The target is a lipocalin-like domain-containing protein from Flavobacteriaceae.

Target sequence: MKKFTILFLSLSISLFSCSNDSDNNISADIVGTWIGVDVNYTGSTTTKFQGENVTANFIGEAYDVDYTLTFLENPNTFVSDGSYNIELTTTIDGQTQVDNSENLEFLSGGSWIKVGNQLSVVEDGETIILTIKELTETSMTLTAVEVEEIIDQGIAFSSTVNIVVTYIRQ

Starting minibinder sequence: RLRRRLFRLFQDFKSLFSDNGTISRKSFIIIAIAVALLFLLSAAADDDDDDDDDEDEFFDRFFDILESFLDKLKKENQ

The predicted pose of the binder on its target:
Amino acid sequence: MKKFTILFLSLSISLFSCSNDSDNNISADIVGTWIGVDVNYTGSTTTKFQGENVTANFIGEAYDVDYTLTFLENPNTFVSDGSYNIELTTTIDGQTQVDNSENLEFLSGGSWIKVGNQLSVVEDGETIILTIKELTETSMTLTAVEVEEIIDQGIAFSSTVNIVVTYIRQ
Amino acid sequence: RLRRRLFRLFQDFKSLFSDNGTISRKSFIIIAIAVALLFLLSAAADDDDDDDDDEDEFFDRFFDILESFLDKLKKENQ
Repeated sequence: MKKFTILFLSLSISLFSCSNDSDNNISADIVGTWIGVDVNYTGSTTTKFQGENVTANFIGEAYDVDYTLTFLENPNTFVSDGSYNIELTTTIDGQTQVDNSENLEFLSGGSWIKVGNQLSVVEDGETIILTIKELTETSMTLTAVEVEEIIDQGIAFSSTVNIVVTYIRQ
Repeated sequence: RLRRRLFRLFQDFKSLFSDNGTISRKSFIIIAIAVALLFLLSAAADDDDDDDDDEDEFFDRFFDILESFLDKLKKENQ
């Protein structure tokens, strides 16, 4: 009998507790329409091979960014429209590989709650915790950390992905 | 042999980019992890052709996991 188990661990909350006092950076209303400017992914994946941990690092850099993100209130909903492309660069021990992915979305739509610099969104039944690094009358920066752990057939992988997304107000 | 199997998996993952209408953030993260794992496997495969049954069994399990990722991505892109 074969047991096939994929465990996707969908998240730890990473709080920048030192940034809870950034009143100068969070000075405007999030409600309205925001034009996407950039999306950056940085991350690593580690597994054990022959008793040794091996790690690949990757960077995703967006191009042809053409999307909007709209926040409404009463009720608190959001919707995004459009897409971006990304160039994925993967590195292990100085060796690199570049791949492209097209027609991506960062968020699609759902509900939101903002408490201080924490923006919690619910999308397709999944809660995503974002940190607001900057929110002014003209610009917004969101960050997220995604942690993935996969254990299957006696093999374990762990990955951490940091995401930075920037916007300007329409 | 490992390189041929790796090449086939790379081709399967690349086809997802051309068949997809919209790629969600979650699907892209899975793709990035899968690419990283395939790259790790390629680096490890360069180091050996003379190892025994234990290494072959590890690569077989590893490939099964990667194929499972591909199946999940295909379902999410439907």

All structures and binding outcomes described here come from computation, not measurement.

The first candidate makes A32D and I33S in the binder's second helix, where A32 rests against target F58 and L88, and I33 against target E148 and S159. It is probably a worse binder than the start, which remains the running best. The pose shifts, and S33 hydrogen-bonds to target T45, while D32 sits against target L88 and close to D99. Repulsion between the aspartates is a plausible cause, though neither mutation is tested alone.

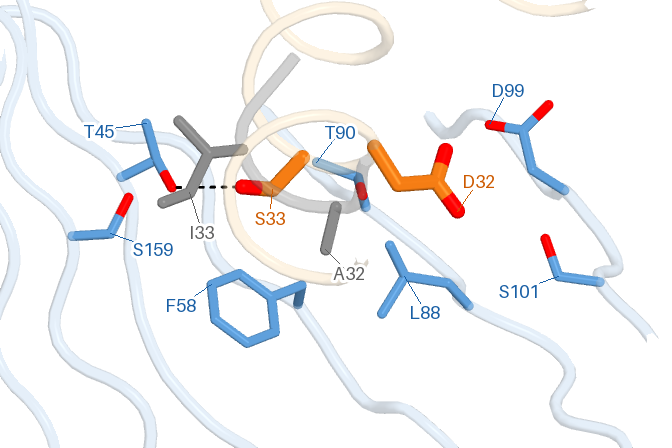
A32D and I33S near target T45, F58, L88 and D99, with old side chains in gray, new ones in orange and target residues in blue. These views use one predicted model apiece and draw its polar contacts as dashes; the text counts only contacts that most of the models share.

Next come I23D and R61K. In a binder loop, I23 forms backbone hydrogen bonds with target N103 and E105 and leans on L104; in the third helix, R61 touches target Q153. Per the model, the pair probably lowers affinity sharply. No reliable pose emerges, so we can only infer that a carboxylate is poorly suited to lie against the target's leucine.

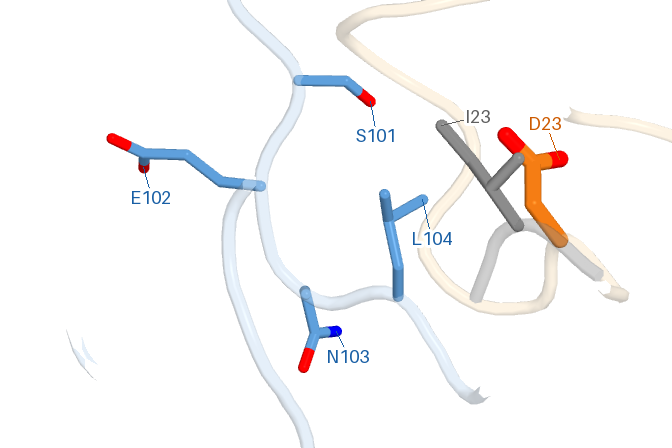
I23D beside target residues S101 to L104.

Now take R61K alone, changing the arginine next to target Q153. The predicted result is parity with the running best. Lysine keeps the positive charge and touches target Q153 and I155. This points to I23D as the likely source of the previous loss.

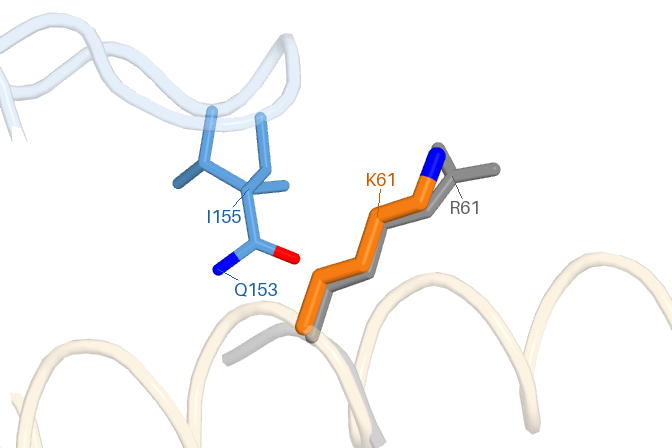
R61K with target Q153 and I155.

L37A shortens a second-helix side chain that lies against target T45 and F157. The model sees essentially no effect on binding, and the mutation is not kept. Alanine only grazes target T45, so the leucine's bulk appears dispensable.

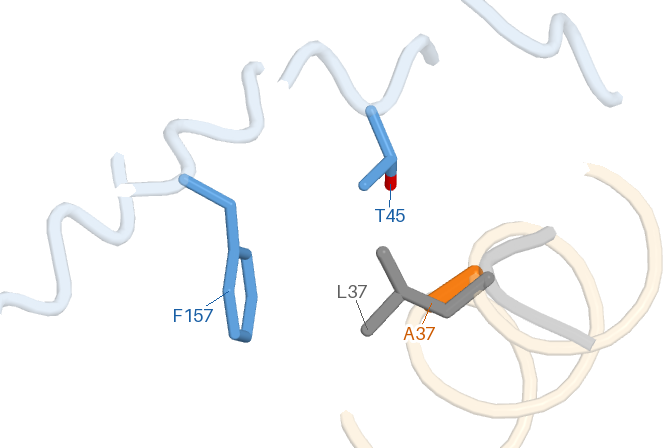
L37A with target T45 and F157.

One turn further along, L40I alters a residue that meets target V54, T55, A56 and I92. Predicted binding is greatly improved, and this candidate becomes the running best. I40 keeps those neighbors and adds target T47. In the first helix, binder K14 now lies against target D99, and binder F17 against target L88 and D99. Isoleucine is the same size as leucine but branches nearer the backbone, a shape that may seat the whole binder better on the target's strands.

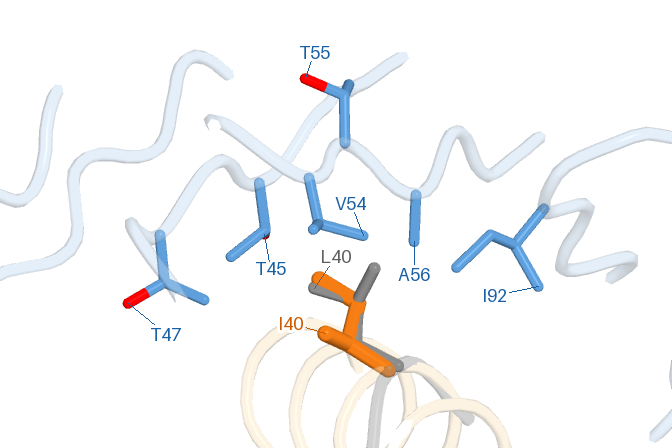
L40I among target T47, V54, T55, A56 and I92.

With I40 carried forward, F62M replaces a third-helix ring that touches target T47, I155 and F157. This is probably a neutral change, and F62 stays. Methionine meets target A156 instead, while binder I33 and I65 pick up target F157 and I150 respectively, perhaps making up for the ring.

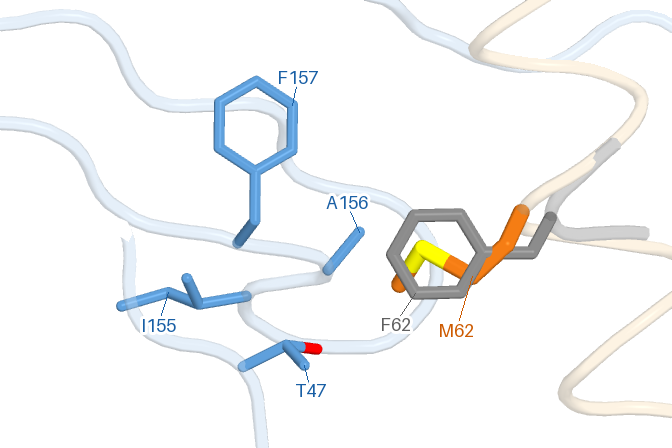
F62M near target T47, I155, A156 and F157.

The next candidate combines F17Y and L37Q. Binder F17 contacts target L88, D99 and S101, with a backbone hydrogen bond to E102, and binder L37 contacts target T45 and F157. According to the model, affinity probably falls steeply. There is no trustworthy pose to inspect. Each mutation puts a polar group into a partly hydrophobic contact, which may be costly, but their effects cannot be separated.

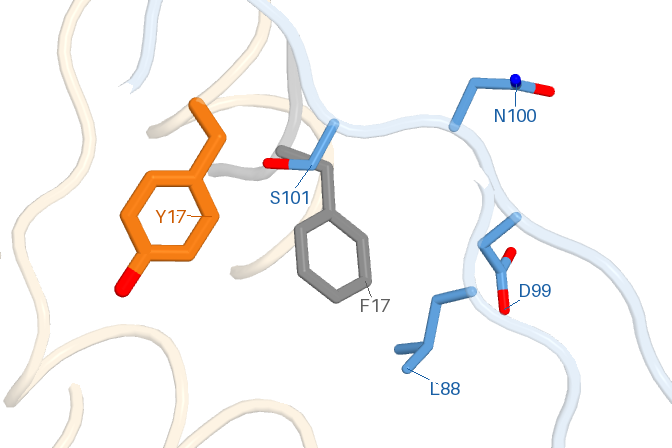
F17Y, with the variant overlaid on the earlier design's pose, near target L88, D99 and S101.

F17D changes the same phenylalanine, this time with R61Y, at an arginine that now touches target Q153 and I155 and hydrogen-bonds to the Q153 backbone. The computed result is a large loss relative to the running best. Y61 keeps these neighbors and also bonds to target Q153. D17, however, makes no lasting contact, and the salt bridge from binder K14 to target D99 disappears. Position 17 is the likelier culprit, since an acid there would be near the target's own aspartate.

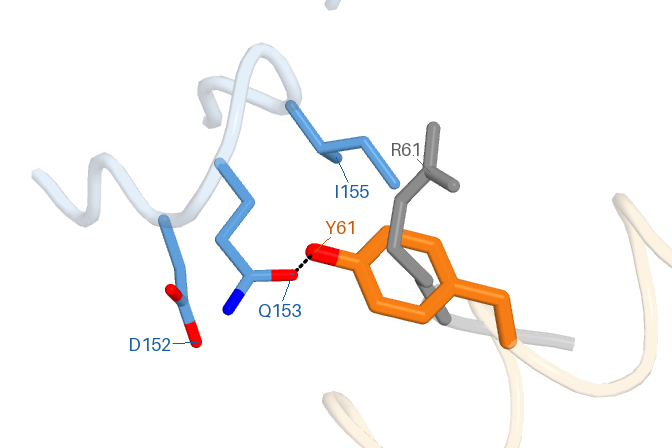
R61Y with target D152, Q153 and I155.

Consider F39E with K72L. On the second helix, F39 spreads over target T90, I92, Q95, T96 and Q97; on the third, K72 just brushes target L7. The prediction is strongly unfavorable. E39 retains only target T90 and Q97, and L72 has no stable partner on the target. Trading a broad ring for a charge probably costs useful packing, although K72L may contribute.

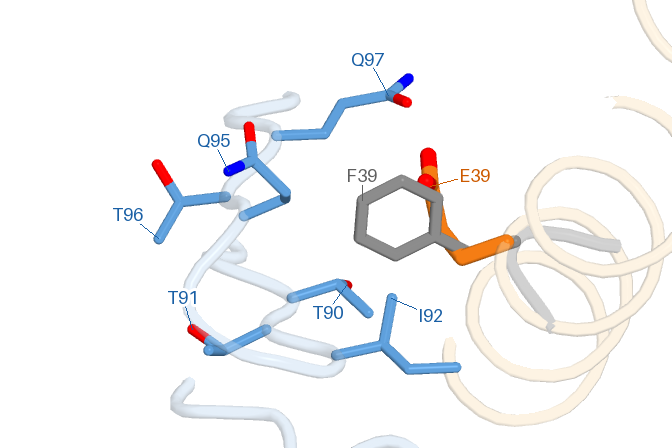
F39E over target T90, I92, Q95, T96 and Q97.

F62N puts a small amide in place of the ring lying against target T47, I155 and F157. Modelled binding is preserved, and the running best is unchanged. N62 gives up the packing and hydrogen-bonds to target T47. Taken with F62M, this suggests that the position does not need an aromatic residue.

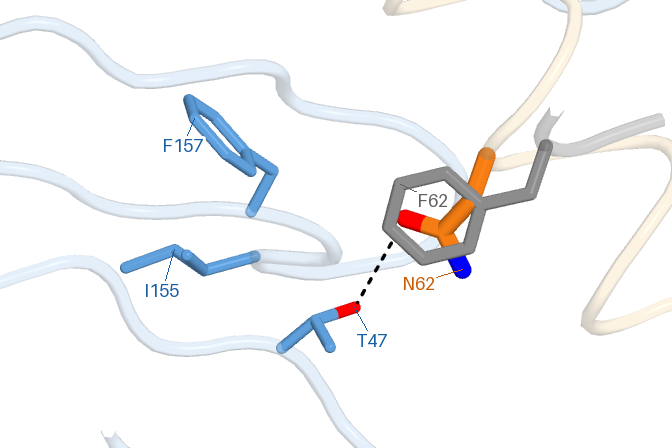
F62N with target T47, I155 and F157.

F39I changes the ring that covers target T90, I92 and Q95 to Q97, while E55A changes a binder loop residue touching target F49. Together they probably make a worse binder. I39 no longer reaches target Q95 or T96, and A55 only skims target F49 and Q50. Hydrophobicity alone may not replace a flat ring at position 39, but the reduced loop contact could also matter.

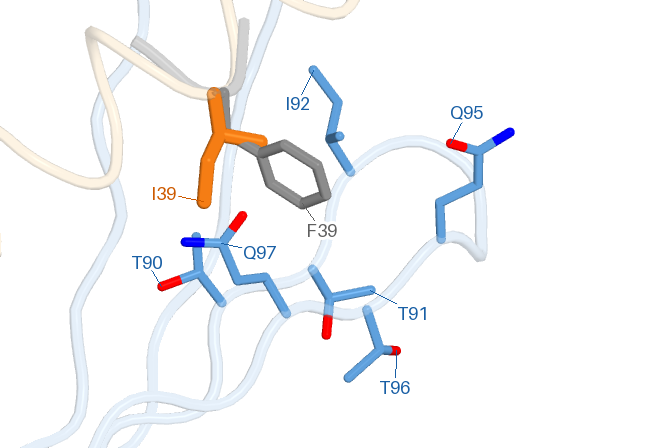
F39I beside target T90, I92, Q95, T96 and Q97.

F17T, on its own, replaces the ring that contacts target L88, D99 and S101. The model indicates that it probably lowers affinity. Threonine touches only target S101, and the backbone hydrogen bond to target E102 is gone. This loss belongs to position 17, and the likely reason is that a short side chain cannot span the patch.

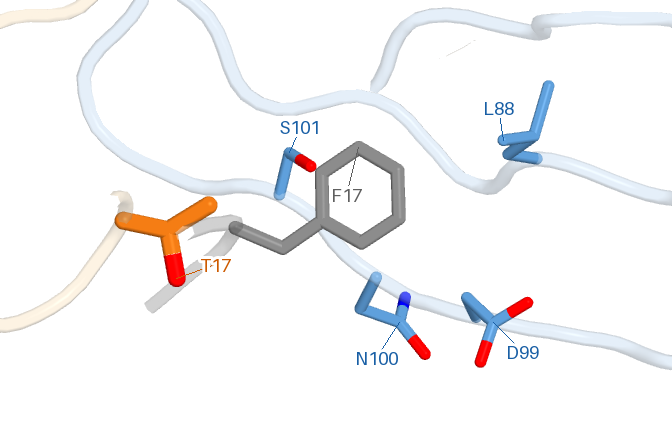
F17T near target L88, D99 and S101.

I65T alters a third-helix residue that rests on target D152 and I155. When binding is computed, the result is a loss relative to the running best. Threonine scarcely reaches either neighbor, and binder K14 and F17 lose packing against target D99. A larger nonpolar side chain here may help hold the whole binder in position.

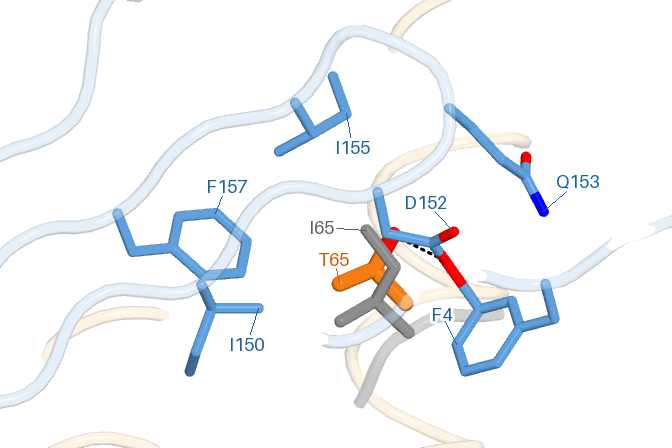
I65T among target I150, D152, I155 and F157.

K14S replaces the first-helix lysine that lies against target D99 and forms a salt bridge with it. The predicted effect is highly unfavorable. Serine finds no consistent contact, and binder F17 loses touch with target L88 and D99. The neutral mutations at position 62 also cost K14 its packing, so the charge pairing is probably what matters most.

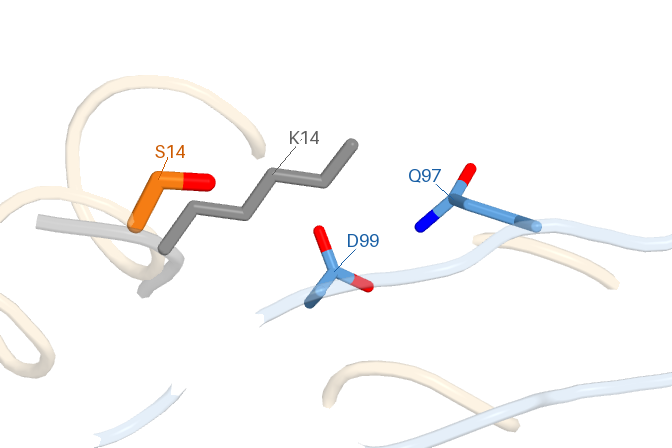
K14S with target Q97 and D99.

Next, F39Y is paired with F69M. Binder F39 covers target T90, I92 and Q95 to Q97, and F69, in the third helix, touches target I150 and F157. Predicted binding is improved, and both mutations join L40I in the running best. Y39 stays against target T90, I92 and Q97 and adds a hydrogen bond to D99, while M69 touches only target F157. Keeping the ring while adding a hydroxyl is a plausible explanation, although no candidate separates it from F69M.

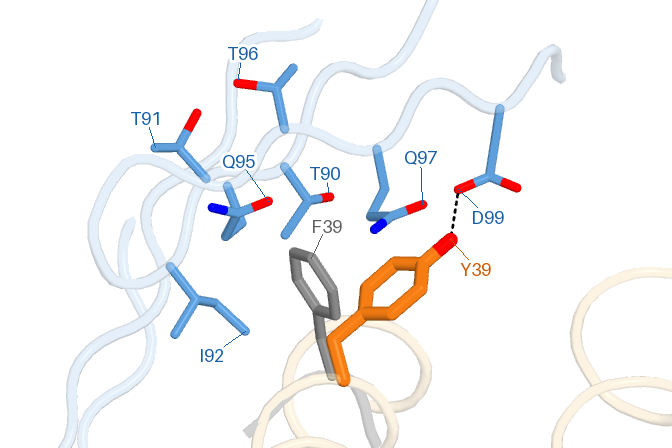
F39Y with target T90, I92, Q97 and D99.

On this background come F17H and F59E. Binder F17 sits against target L88, D99 and S101, with backbone hydrogen bonds to S101 and E102, and F59, in the third helix, meets target F49. The candidate is probably a much worse binder and is not kept. H17 holds no steady contact, and E59 hardly reaches target F49. Losing either hydrophobic ring could explain the drop.

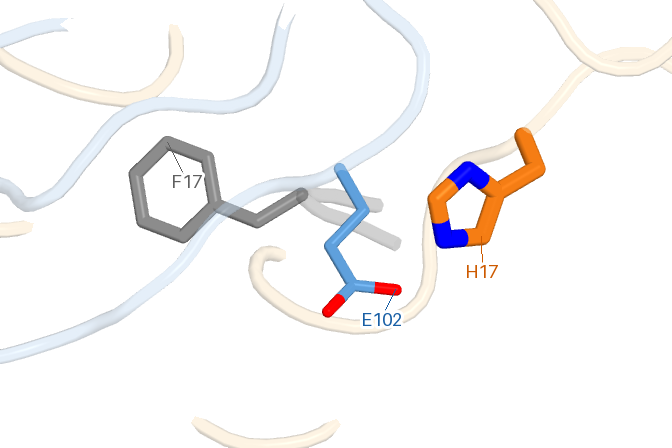
F17H near target E102, with the old binder overlaid on the new pose.

The best design overall carries F39Y, L40I and F69M, and is predicted to bind far better than the start, with a confidently modelled interface.

Final sequence: RLRRRLFRLFQDFKSLFSDNGTISRKSFIIIAIAVALLYILSAAADDDDDDDDDEDEFFDRFFDILESMLDKLKKENQ

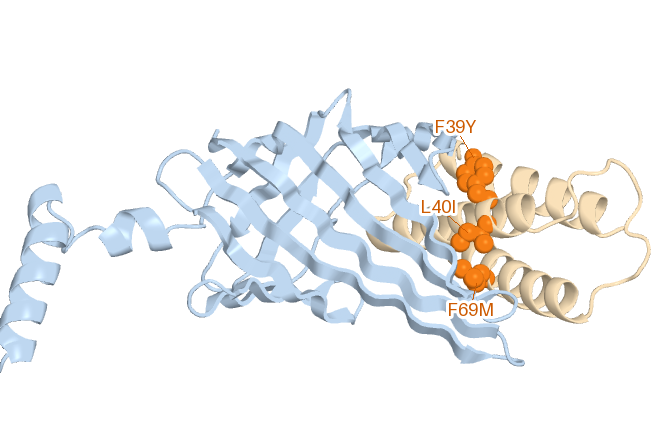
The final complex, with the target in pale blue, the binder in pale orange and the side chains that differ from the start as orange spheres.

The predictions favor a binder that lays a largely hydrophobic helix across the target's strands. Isoleucine at binder position 40, against target T47, V54 and A56, gives the clearest gain. Position 39 appears to prefer an aromatic ring, with tyrosine able to hydrogen-bond to target D99. Near that same aspartate, the model favors lysine at binder position 14 for its salt bridge and phenylalanine at 17 for its reach to target L88. It also favors keeping isoleucine at 23, where the binder loop pairs with the target backbone, and at 65, against target I155. Binder R25, F28 and I29 make broad contacts as well, but their preferences are untested.

Binder positions 37, 61 and 62 look more forgiving: 37 accepts alanine, 61 lysine, and 62 methionine or asparagine. The predictions argue against small polar side chains at 14, 17 and 65. On the weaker evidence of paired mutations, they also argue against acids at binder position 23, beside target L104, and at 17, 32 and 39, all close to target D99.